Q: The target is a DUF427 domain-containing protein from Streptomycetaceae, and the binder is a 76-residue minibinder.
Target sequence: MTPHSPGTSTGTGTGTGAHRVEVVPGTQHVTVTIDGRVVAESRRPLLLFETGLPVRYYLPPQDVDLSLFEPTDTHTTCPFKGEAAYWTYRGTEGGGGPRPDVVWAYPDPLDTVAEIKDHLSFYDTVADISVKDTD
Starting binder sequence: QILRAFGMSERDYIRWMEDRLQAMEEKGQYVPSRQIRKAKRILRRNLSLGSPKAIRLLRSKFSDSDFSAIAQIIFP

Predicted complex (target, then binder):
């Protein structure tokens, strides 16, 4: 039979619950601003839903002004998404200086989240992420 | 190729979450150290929780914005 039906008791067998990650294409208009400068604007974000966490927006690299950022040697590993690589925002003269490792991406994500490959996401404690529905 | 999403026990998830918080506390960036220490204490007292329950517990102990910041450290 098809276990795809909602509400069917499948996949939790042990009662421990599962940490899940799901990626959904969005149509929202996302604008990212760091220290008063727009660094990204996209109408094709990926929305990442992770168990118990707020939604995360991953933007295509084509919609991010990558000239404003410098790659770093920082890497972290998430058991659910893979290895993240990081970028520092260079800052501007007179603007507050660099913002280290404020952007991440997964160059080789796990198969379960393959869609986020090379898409960029931002720490929202540093970046102002404005999200507007387009419909 | 790094395929490490599976094979972790519930205790391994809590320890991994703590290790992530410890690394960020040492950097001293973007989240106040006081909030990182609070999150670590909560996790240390609850080593038997599974990852979803640990996340729910953290969410209950922080404001929405502070939880979001802590969660981004643990799960970028």
């Amino acid at each position: 039979m098809t276990p795809h039906s909602p509400g069917t008791s499948t996949g939790t067998g042990t009662g421990t619950g599962a940490h899940r990650v799901e990626v959904v294409p969005g149509t929202q208009h996302v604008t990212v601003t760091i220290d008063g400068r727009v660094v990204a604007e996209s109408r094709r974000p990926l929305l990442l839903f992770e168990t118990g966490l707020p939604v995360r927006y991953y933007l295509p690299p084509q919609d991010v002004d990558l000239s404003l950022f410098e790659p770093t040697d920082t890497h972290t590993t998430c058991p659910f998404k893979g290895e993240a690589a990081y970028w520092t925002y260079r800052g501007t003269e007179g603007g507050g200086g660099p913002r280290p490792d404020v952007v991440w991406a997964y160059p080789d994500p796990l198969d379960t989240v393959a869609e986020i490959k090379d898409h960029l996401s931002f720490y929202d404690t540093v970046a102002d992420i404005s999200v507007k529905d387009t419909d | 190729q790094i395929l490490r999403a599976f094979g972790m026990s519930e205790r391994d998830y809590i320890r991994w979450m703590e290790d992530r918080l410890q690394a960020m506390e040492e950097k001293g960036q973007y989240v106040p150290s006081r909030q990182i220490r609070k999150a670590k204490r909560i996790l240390r007292r609850n080593l038997s929780l599974g990852s979803p329950k640990a996340i729910r517990l953290l969410r209950s102990k922080f404001s929405d914005s502070d939880f979001s910041a802590i969660a981004q450290i643990i799960f970028p």
Nothing here is measured: the structures are models, and each effect on binding is a computed judgement, drawn from how a structure prediction model rates the interface.
The first edit is tyrosine in place of Phe75, in the loop at the binder's C-terminal end. Phe75 packs against the target's His19, Glu50, Leu53 and Phe80. Does the edit leave the predicted affinity intact?

A: No, predicted affinity drops. Tyr75 still packs against all four target residues, but the binder's Gln72 loses a side-chain hydrogen bond to the backbone of the target's Phe122. A likely reason is that the added hydroxyl is a polar group in a largely greasy contact. The starting design remains the parent sequence.

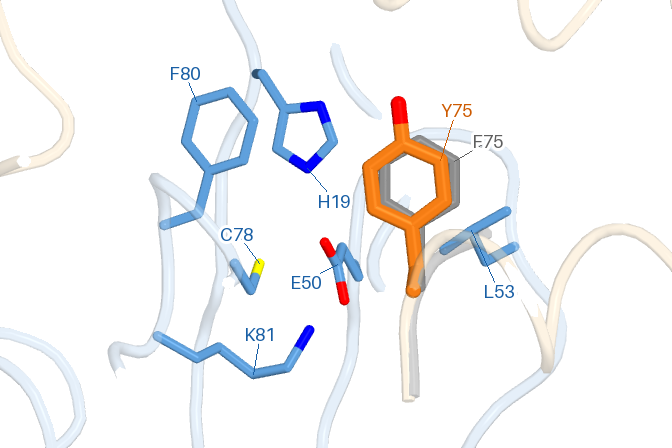
Tyrosine in place of Phe75, with the old side chain in gray, the new one in orange and target residues including His19, Leu53 and Phe80 in blue. Each close-up shows one of several predicted models, with close polar atoms joined by dashes; a bond that most other predictions lack is treated as absent in the text.

Q: Round two combines three edits: histidine in place of Pro52, methionine in place of Phe67 and leucine in place of Ile73. Pro52, on helix 3, packs on the target's Ala18 and Thr51. Phe67, on helix 4, covers Leu53 and Pro54, while Ile73, on the same helix, only grazes Tyr123. Relative to the parent sequence, would the set be expected to strengthen or weaken binding?

A: Weaken it, most likely, and by a lot. His52 keeps only Thr51, and Met67 has no lasting contact with the target. Leu73 does pack on Tyr123, and the binder's Tyr13 gains a hydrogen bond to His19, but Ser51 loses its own bond to that residue and Gln29 comes away from Pro100. Losing the broad aromatic face of Phe67 may matter, though the three edits can't be separated. The parent is unchanged.

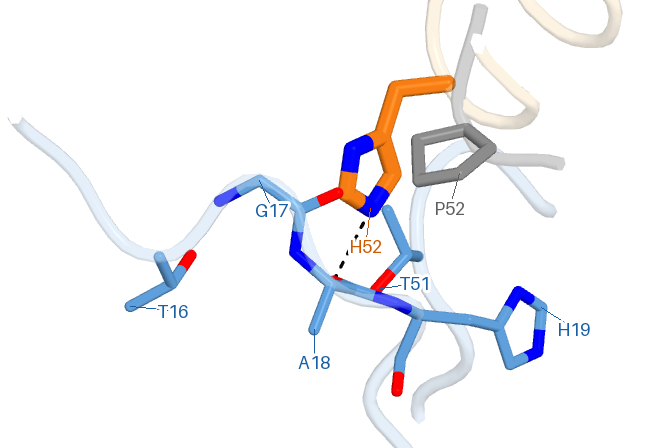
Histidine in place of Pro52, near the target's Ala18, His19 and Thr51.

Q: Next, a single edit: glutamate in place of Lys53, on helix 3. Lys53 has no steady contact with the target, so this reverses a charge beside the interface. Is it likely to strengthen binding?

A: Yes, likely, by the predictions. Glu53 makes no steady contact either. The one recorded change is that the neighboring Ser51 now packs on the target's His19, as well as hydrogen bonding to it. That is too little to explain the gain, so the cause stays open. Glu53 is carried forward into the parent sequence.

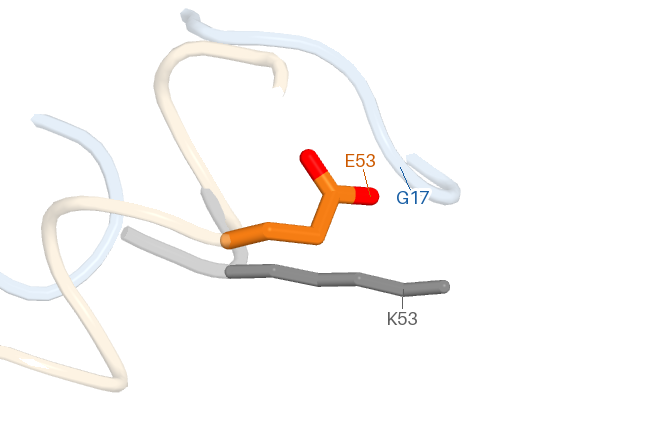
Glutamate in place of Lys53, with the target's Gly17.

Q: Now glutamine in place of Ile2, alanine in place of Pro52 and glutamine in place of Pro76. Ile2, near the N-terminus, packs on the target's Pro79 and Phe80. Pro52 now touches Gly17, Ala18, His19 and Thr51. Pro76, the last residue, hydrogen bonds through its backbone to Lys81 and Tyr106 and packs on Trp104. Does the binder bind the target better with these edits?

A: No, much worse, as modelled. Gln76 actually gains partners: it hydrogen bonds to Tyr86 and Tyr123, and its backbone pairs with Tyr58 and Tyr106. Elsewhere the contacts thin out. Gln2 and Ala52 only graze the target, Ser51 loses His19, Ile55 loses Leu53, and the whole pose shifts. Replacing greasy side chains with polar or smaller ones probably costs more than the new hydrogen bonds return, but no single edit can be blamed. The parent stands.

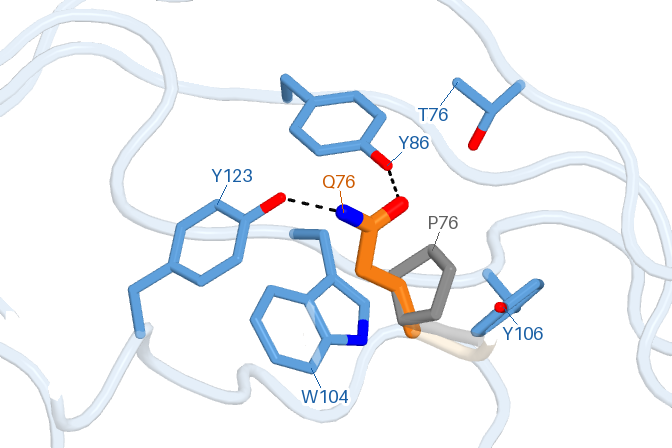
Glutamine in place of Pro76, near the target's Tyr86, Trp104, Tyr106 and Tyr123.

Q: This round puts serine in place of Pro52, tyrosine in place of Ser68 and tyrosine in place of Gln72. Pro52 makes the same contacts as before. Ser68, on helix 4, hydrogen bonds to the target's Arg56 through both backbone and side chain. Gln72, one turn along, packs on Arg56, Trp104 and Tyr123, and its side chain hydrogen bonds to the backbone of Phe122 and Asp124. Do the edits leave predicted affinity intact?

A: No, predicted affinity falls sharply. Ser52 swaps its packing for a hydrogen bond to the backbone of Gly17. Tyr68 packs on Pro54 and gives up both bonds to Arg56. Tyr72 still packs well and bonds to Asp124, but no longer reaches the backbone of Phe122. Phe75 also loses Phe80. Two bulky rings where small or slender polar side chains sat may be a poor fit, though the edits came together. The parent is kept.

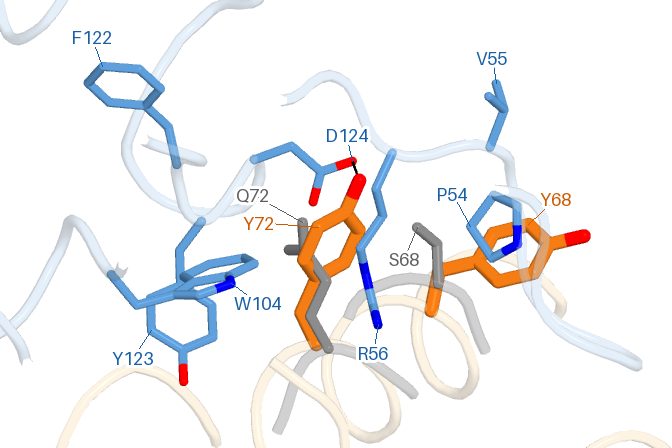
Tyrosine in place of Gln72 and of Ser68, near the target's Arg56, Tyr123 and Asp124.

Q: Three edits away from direct contact follow: tyrosine in place of Gln1, methionine in place of Ser9 and isoleucine in place of Glu10. The first two sit in the N-terminal loop and the third on helix 1, and none of the old residues touches the target steadily. Relative to the parent, would binding be expected to rise or fall?

A: Fall, most likely, and steeply. The new residues make no steady contact either, yet the pose shifts. Phe6 leaves the target's Leu110, Trp16 leaves Cys78, and Lys27 loses its salt bridge with Asp101, while Gln72 gains Asp124. The lost charge pairing is one plausible cost, but which edit moves the binder is unclear. The parent is unchanged.

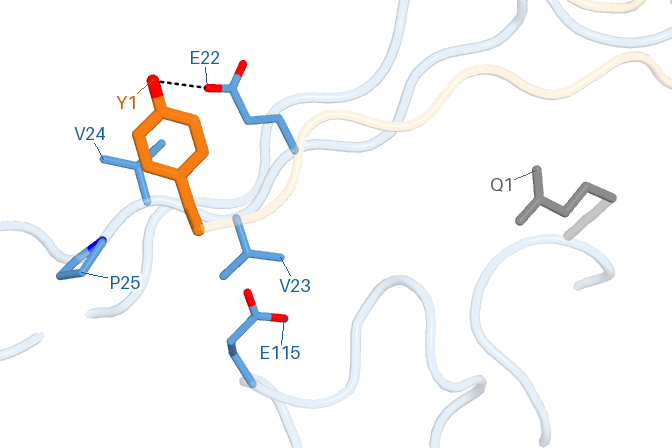
Tyrosine in place of Gln1, with the old binder laid onto the new pose and the target's Glu22 to Pro25 and Glu115 shown.

Q: Another trio: aspartate in place of Glu10, leucine in place of Tyr13 and isoleucine in place of Pro52. Glu10 and Tyr13, both on helix 1, have no steady target contact in the parent. Pro52 packs on Gly17, Ala18, His19 and Thr51. Is this set likely to strengthen binding?

A: Yes, likely, according to the model. Leu13 now packs on the target's Phe80, and Ile52 holds Ala18, His19 and Thr51. Asp10 stays out of steady contact. There are losses too, since Ser51 lets go of His19 and Phe6 of Leu110 as the pose shifts. A greasy side chain meeting Phe80 probably helps, but the edits share the credit. All three join Glu53 in the parent sequence.

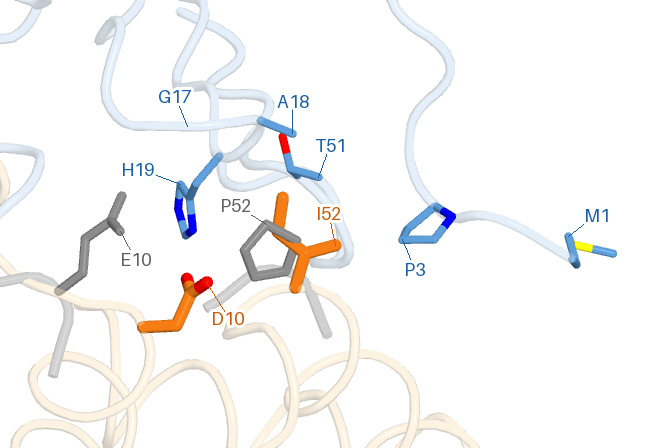
Isoleucine in place of Pro52 and aspartate in place of Glu10, near the target's Ala18, His19 and Thr51.

Q: Next come isoleucine in place of Ala5, isoleucine in place of Ala71 and methionine in place of Ile73. Ala5, in the N-terminal loop, packs on the target's Thr16 and Phe80. Ala71, on helix 4, grazes Leu53, Pro54 and Arg56, and Ile73 grazes Tyr123. Does the binder do better with them?

A: No, worse, by prediction. Ile5 packs on Pro79 instead, Ile71 packs on Leu53, and Met73 still only grazes Tyr123. Arg20 and Lys27 pick up hydrogen bonds, but Gln29 loses Pro100, Ile52 loses His19 and Phe67 loses Leu53. Larger side chains at 5 and 71 may be crowding their neighbors. The parent holds.

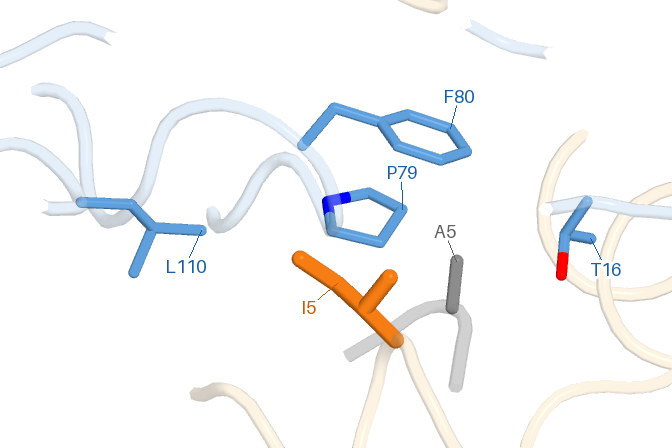
Isoleucine in place of Ala5, near the target's Thr16, Pro79, Phe80 and Leu110.

Q: Now glutamate in place of Phe6, histidine in place of Trp16 and threonine in place of Gly50. Phe6 and Gly50, both in loops, have no steady contact. Trp16, on helix 1, hydrogen bonds to the backbone of the target's Thr77 and packs on Cys78 and Pro79. Is predicted affinity left intact?

A: No, predicted affinity increases. His16 keeps only Pro79, Glu6 touches nothing steadily, and Thr50 just grazes Gly11. Meanwhile Phe75 gains Cys78 and Pro79 and lets go of Glu50. The smaller ring at 16 may leave room for Phe75 there, though the gain belongs to the trio. Glu6, His16 and Thr50 all enter the parent sequence.

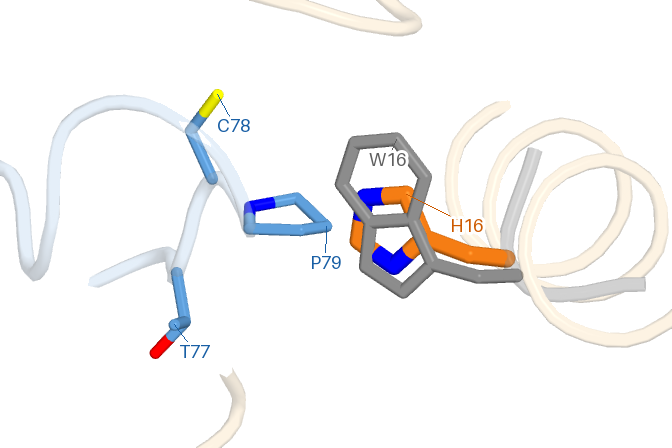
Histidine in place of Trp16, near the target's Thr77, Cys78 and Pro79.

Q: The next edit is tyrosine in place of Thr50, in the loop before helix 3, where Thr50 only grazes the target's Gly11. Relative to the parent, is predicted binding expected to go up or down?

A: Neither; the edit would likely leave predicted binding about unchanged. Tyr50 finds no steady contact, and the backbone hydrogen bond from Tyr30 to the target's Thr125 disappears. With so little touching at 50, size there seems to matter little. Thr50 stays.

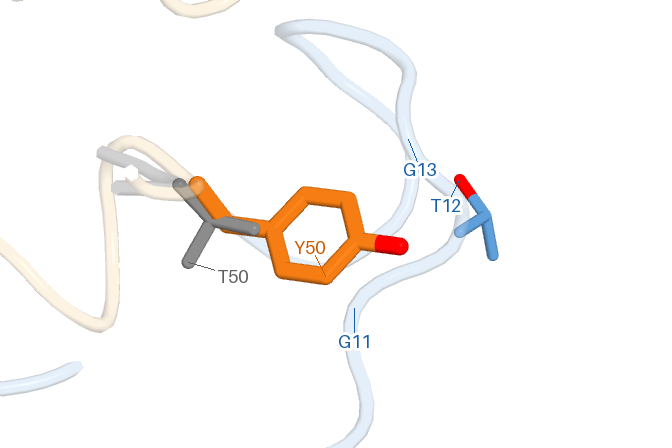
Tyrosine in place of Thr50, near the target's Gly11, Thr12 and Gly13.

Q: Consider alanine in place of Leu3, leucine in place of Phe67 and methionine in place of Phe75. Leu3 grazes the target's Thr77, Cys78 and Pro79. Phe67 packs on Leu53 and Pro54, and Phe75 on His19, Leu53, Cys78, Pro79 and Phe80. Is the set likely to strengthen binding?

A: No, it probably weakens it greatly. Ala3 loses touch, Leu67 keeps only Pro54, and Met75 gives up His19, Cys78 and Pro79 while picking up Glu50. Gln72 also trades the Phe122 backbone for Asp124. Two aromatic rings are gone from a greasy area, which is the likeliest cost, though Leu3 changes too. The parent remains.

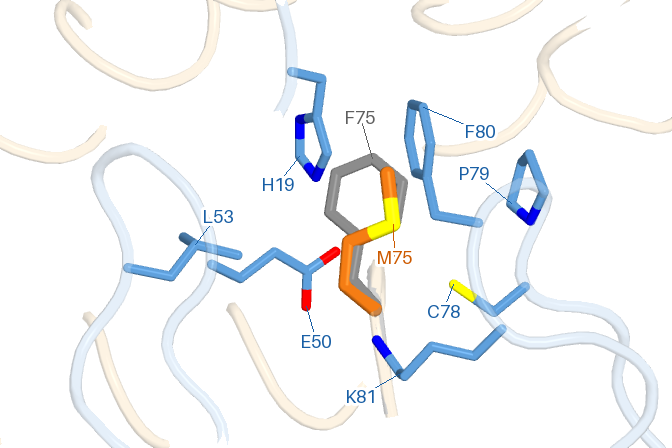
Methionine in place of Phe75, near the target's His19, Leu53, Cys78, Pro79 and Phe80.

Q: Asparagine in place of Arg4 removes a positive charge from the N-terminal loop. Arg4 grazes the target's Pro79 and Leu110. Does the binder bind better with it?

A: No, about the same, as predicted. Asn4 grazes the same two residues. Neither offers a charge for arginine to pair with, which fits the flat result. Arg4 is retained.

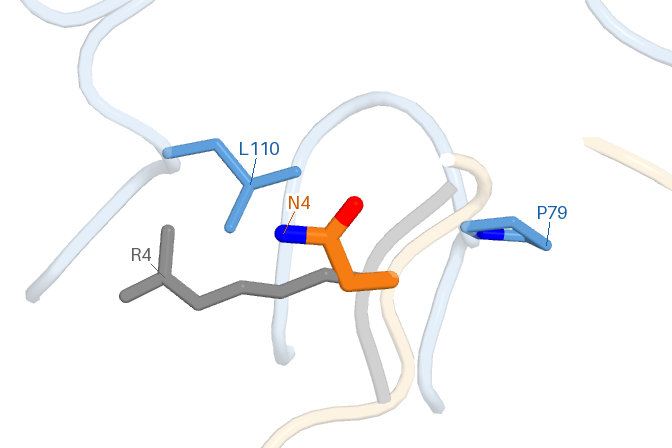
Asparagine in place of Arg4, near the target's Pro79 and Leu110.

Q: Glutamate in place of Asp10 restores the starting residue on helix 1. In the parent, Asp10 grazes the target's Gly13 and Gly15. Does predicted affinity stay intact?

A: Yes, it is about intact. Glu10 loses even the grazing contact, but the negative charge is kept and little was resting on it. Asp10 stays in the parent.

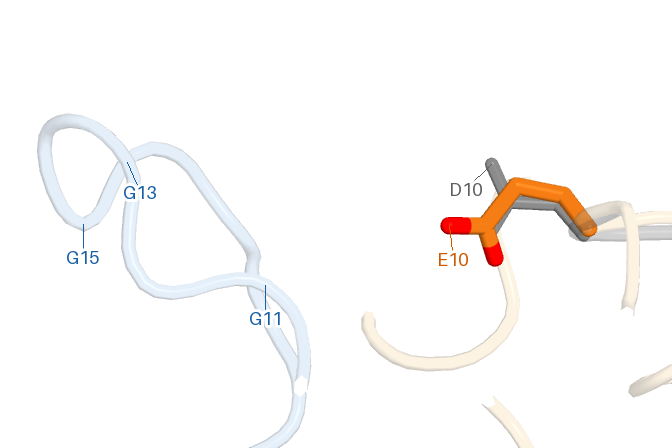
Glutamate in place of Asp10, near the target's Gly11, Gly13 and Gly15.

Q: This round joins arginine in place of Lys27, lysine in place of Val31 and tyrosine in place of Thr50. Lys27, on helix 1, forms a salt bridge with the target's Asp101. Val31, in the following loop, grazes Thr125, and Thr50 grazes Gly11. Is binding expected to rise or fall against the parent?

A: Fall, most likely. Arg27 keeps the salt bridge, Lys31 loses contact, and Tyr50 grazes Ser9. Met24 comes off Tyr123, and Tyr30 loses its side-chain hydrogen bond to the backbone of Pro100. Tyrosine at 50 is predicted to be neutral alone, so suspicion falls on 27 and 31, without saying which. The parent is unchanged.

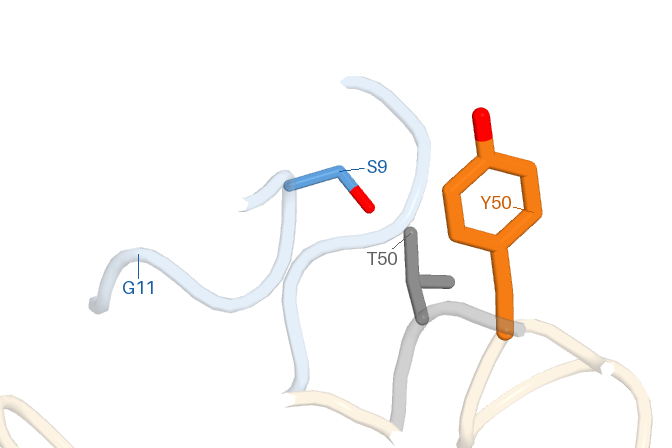
Tyrosine in place of Thr50, near the target's Ser9 and Gly11.

Q: Leucine in place of His16 comes on its own. His16 packs on the target's Pro79. Is the edit likely to strengthen binding?

A: No, it probably weakens it. Leu16 still packs on Pro79, and Arg20 gains a hydrogen bond to the backbone of Thr77. But Leu13 loses Pro79, Phe75 loses Cys78, and Tyr30 loses its backbone bond to Thr125. Leucine has neither the aromatic ring nor the polarity of histidine, which may be why it serves less well. His16 stays.

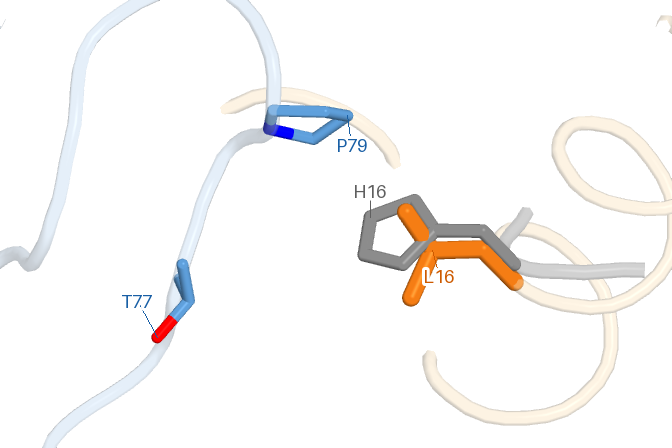
Leucine in place of His16, near the target's Thr77 and Pro79.

Q: Now leucine in place of Arg20, histidine in place of Tyr30 and valine in place of Ile52. Arg20, on helix 1, packs on the target's Thr76. Tyr30, in the loop after it, hydrogen bonds to the backbone of Arg99 and Pro100, packs on Pro100 and Val126, and bonds through its own backbone to Thr125. Ile52 packs on Ala18, His19 and Thr51. Does the binder do better?

A: No, worse, by the model's estimate. Leu20 and Val52 keep their predecessors' contacts. His30 bonds to the backbone of Pro100 and Asp101 but loses Arg99, the Thr125 bond and its packing on Pro100. Phe75 also drops Cys78 and Pro79. The smaller ring at 30 may cover less of the target, though the edits are not separated. The parent stands.

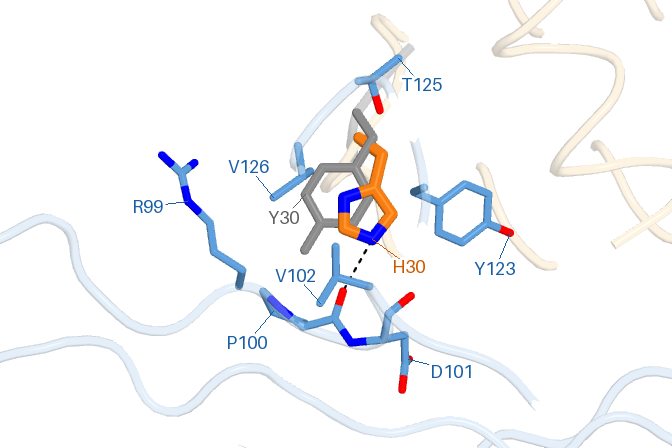
Histidine in place of Tyr30, near the target's Arg99, Pro100, Asp101, Thr125 and Val126.

Q: Which sequence is the overall best, then?

A: The parent since the round that brought in Glu6, His16 and Thr50. It also carries Asp10, Leu13, Ile52 and Glu53, and it is predicted to bind far better than the start.
Final binder sequence: QILRAEGMSDRDLIRHMEDRLQAMEEKGQYVPSRQIRKAKRILRRNLSLTSIEAIRLLRSKFSDSDFSAIAQIIFP

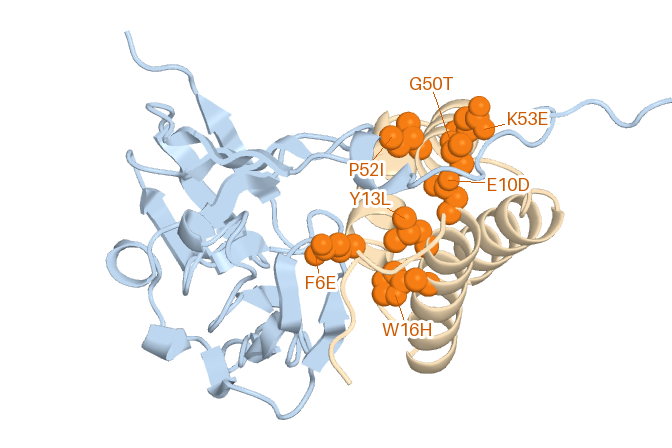
The whole final complex, with the target in pale blue, the binder in pale orange and the side chains that differ from the start as orange spheres.

Q: What does this target want from a binder?

A: The predictions favor aromatic, greasy cover over the target's Leu53, Pro54 and the Cys78 to Phe80 stretch. Phenylalanine at 75 is the best supported choice: tyrosine alone is predicted to be weaker, and methionine appears in a set predicted to be much weaker. Phenylalanine at 67 looks similar, since both sets that replace it fall far. Leucine at 13 and isoleucine at 52 suit the greasy edge, though they arrived together; histidine, alanine and serine at 52 all occur in failing sets. At 16, histidine is favored over leucine.

Polar reach matters at the other end. Ser68 and Gln72 bond around Arg56, Phe122 and Asp124, and bulky tyrosines there look risky. Lys27 pairs with Asp101, and Tyr30 holds the neighboring backbone. Glutamate at 53 is favored over lysine, for reasons the contacts don't show. Positions 4 and 50 tolerate the changes tried, and 10 accepts either acid. What to avoid is trading greasy contact for extra hydrogen bonds, or assuming that residues outside the interface are free to change.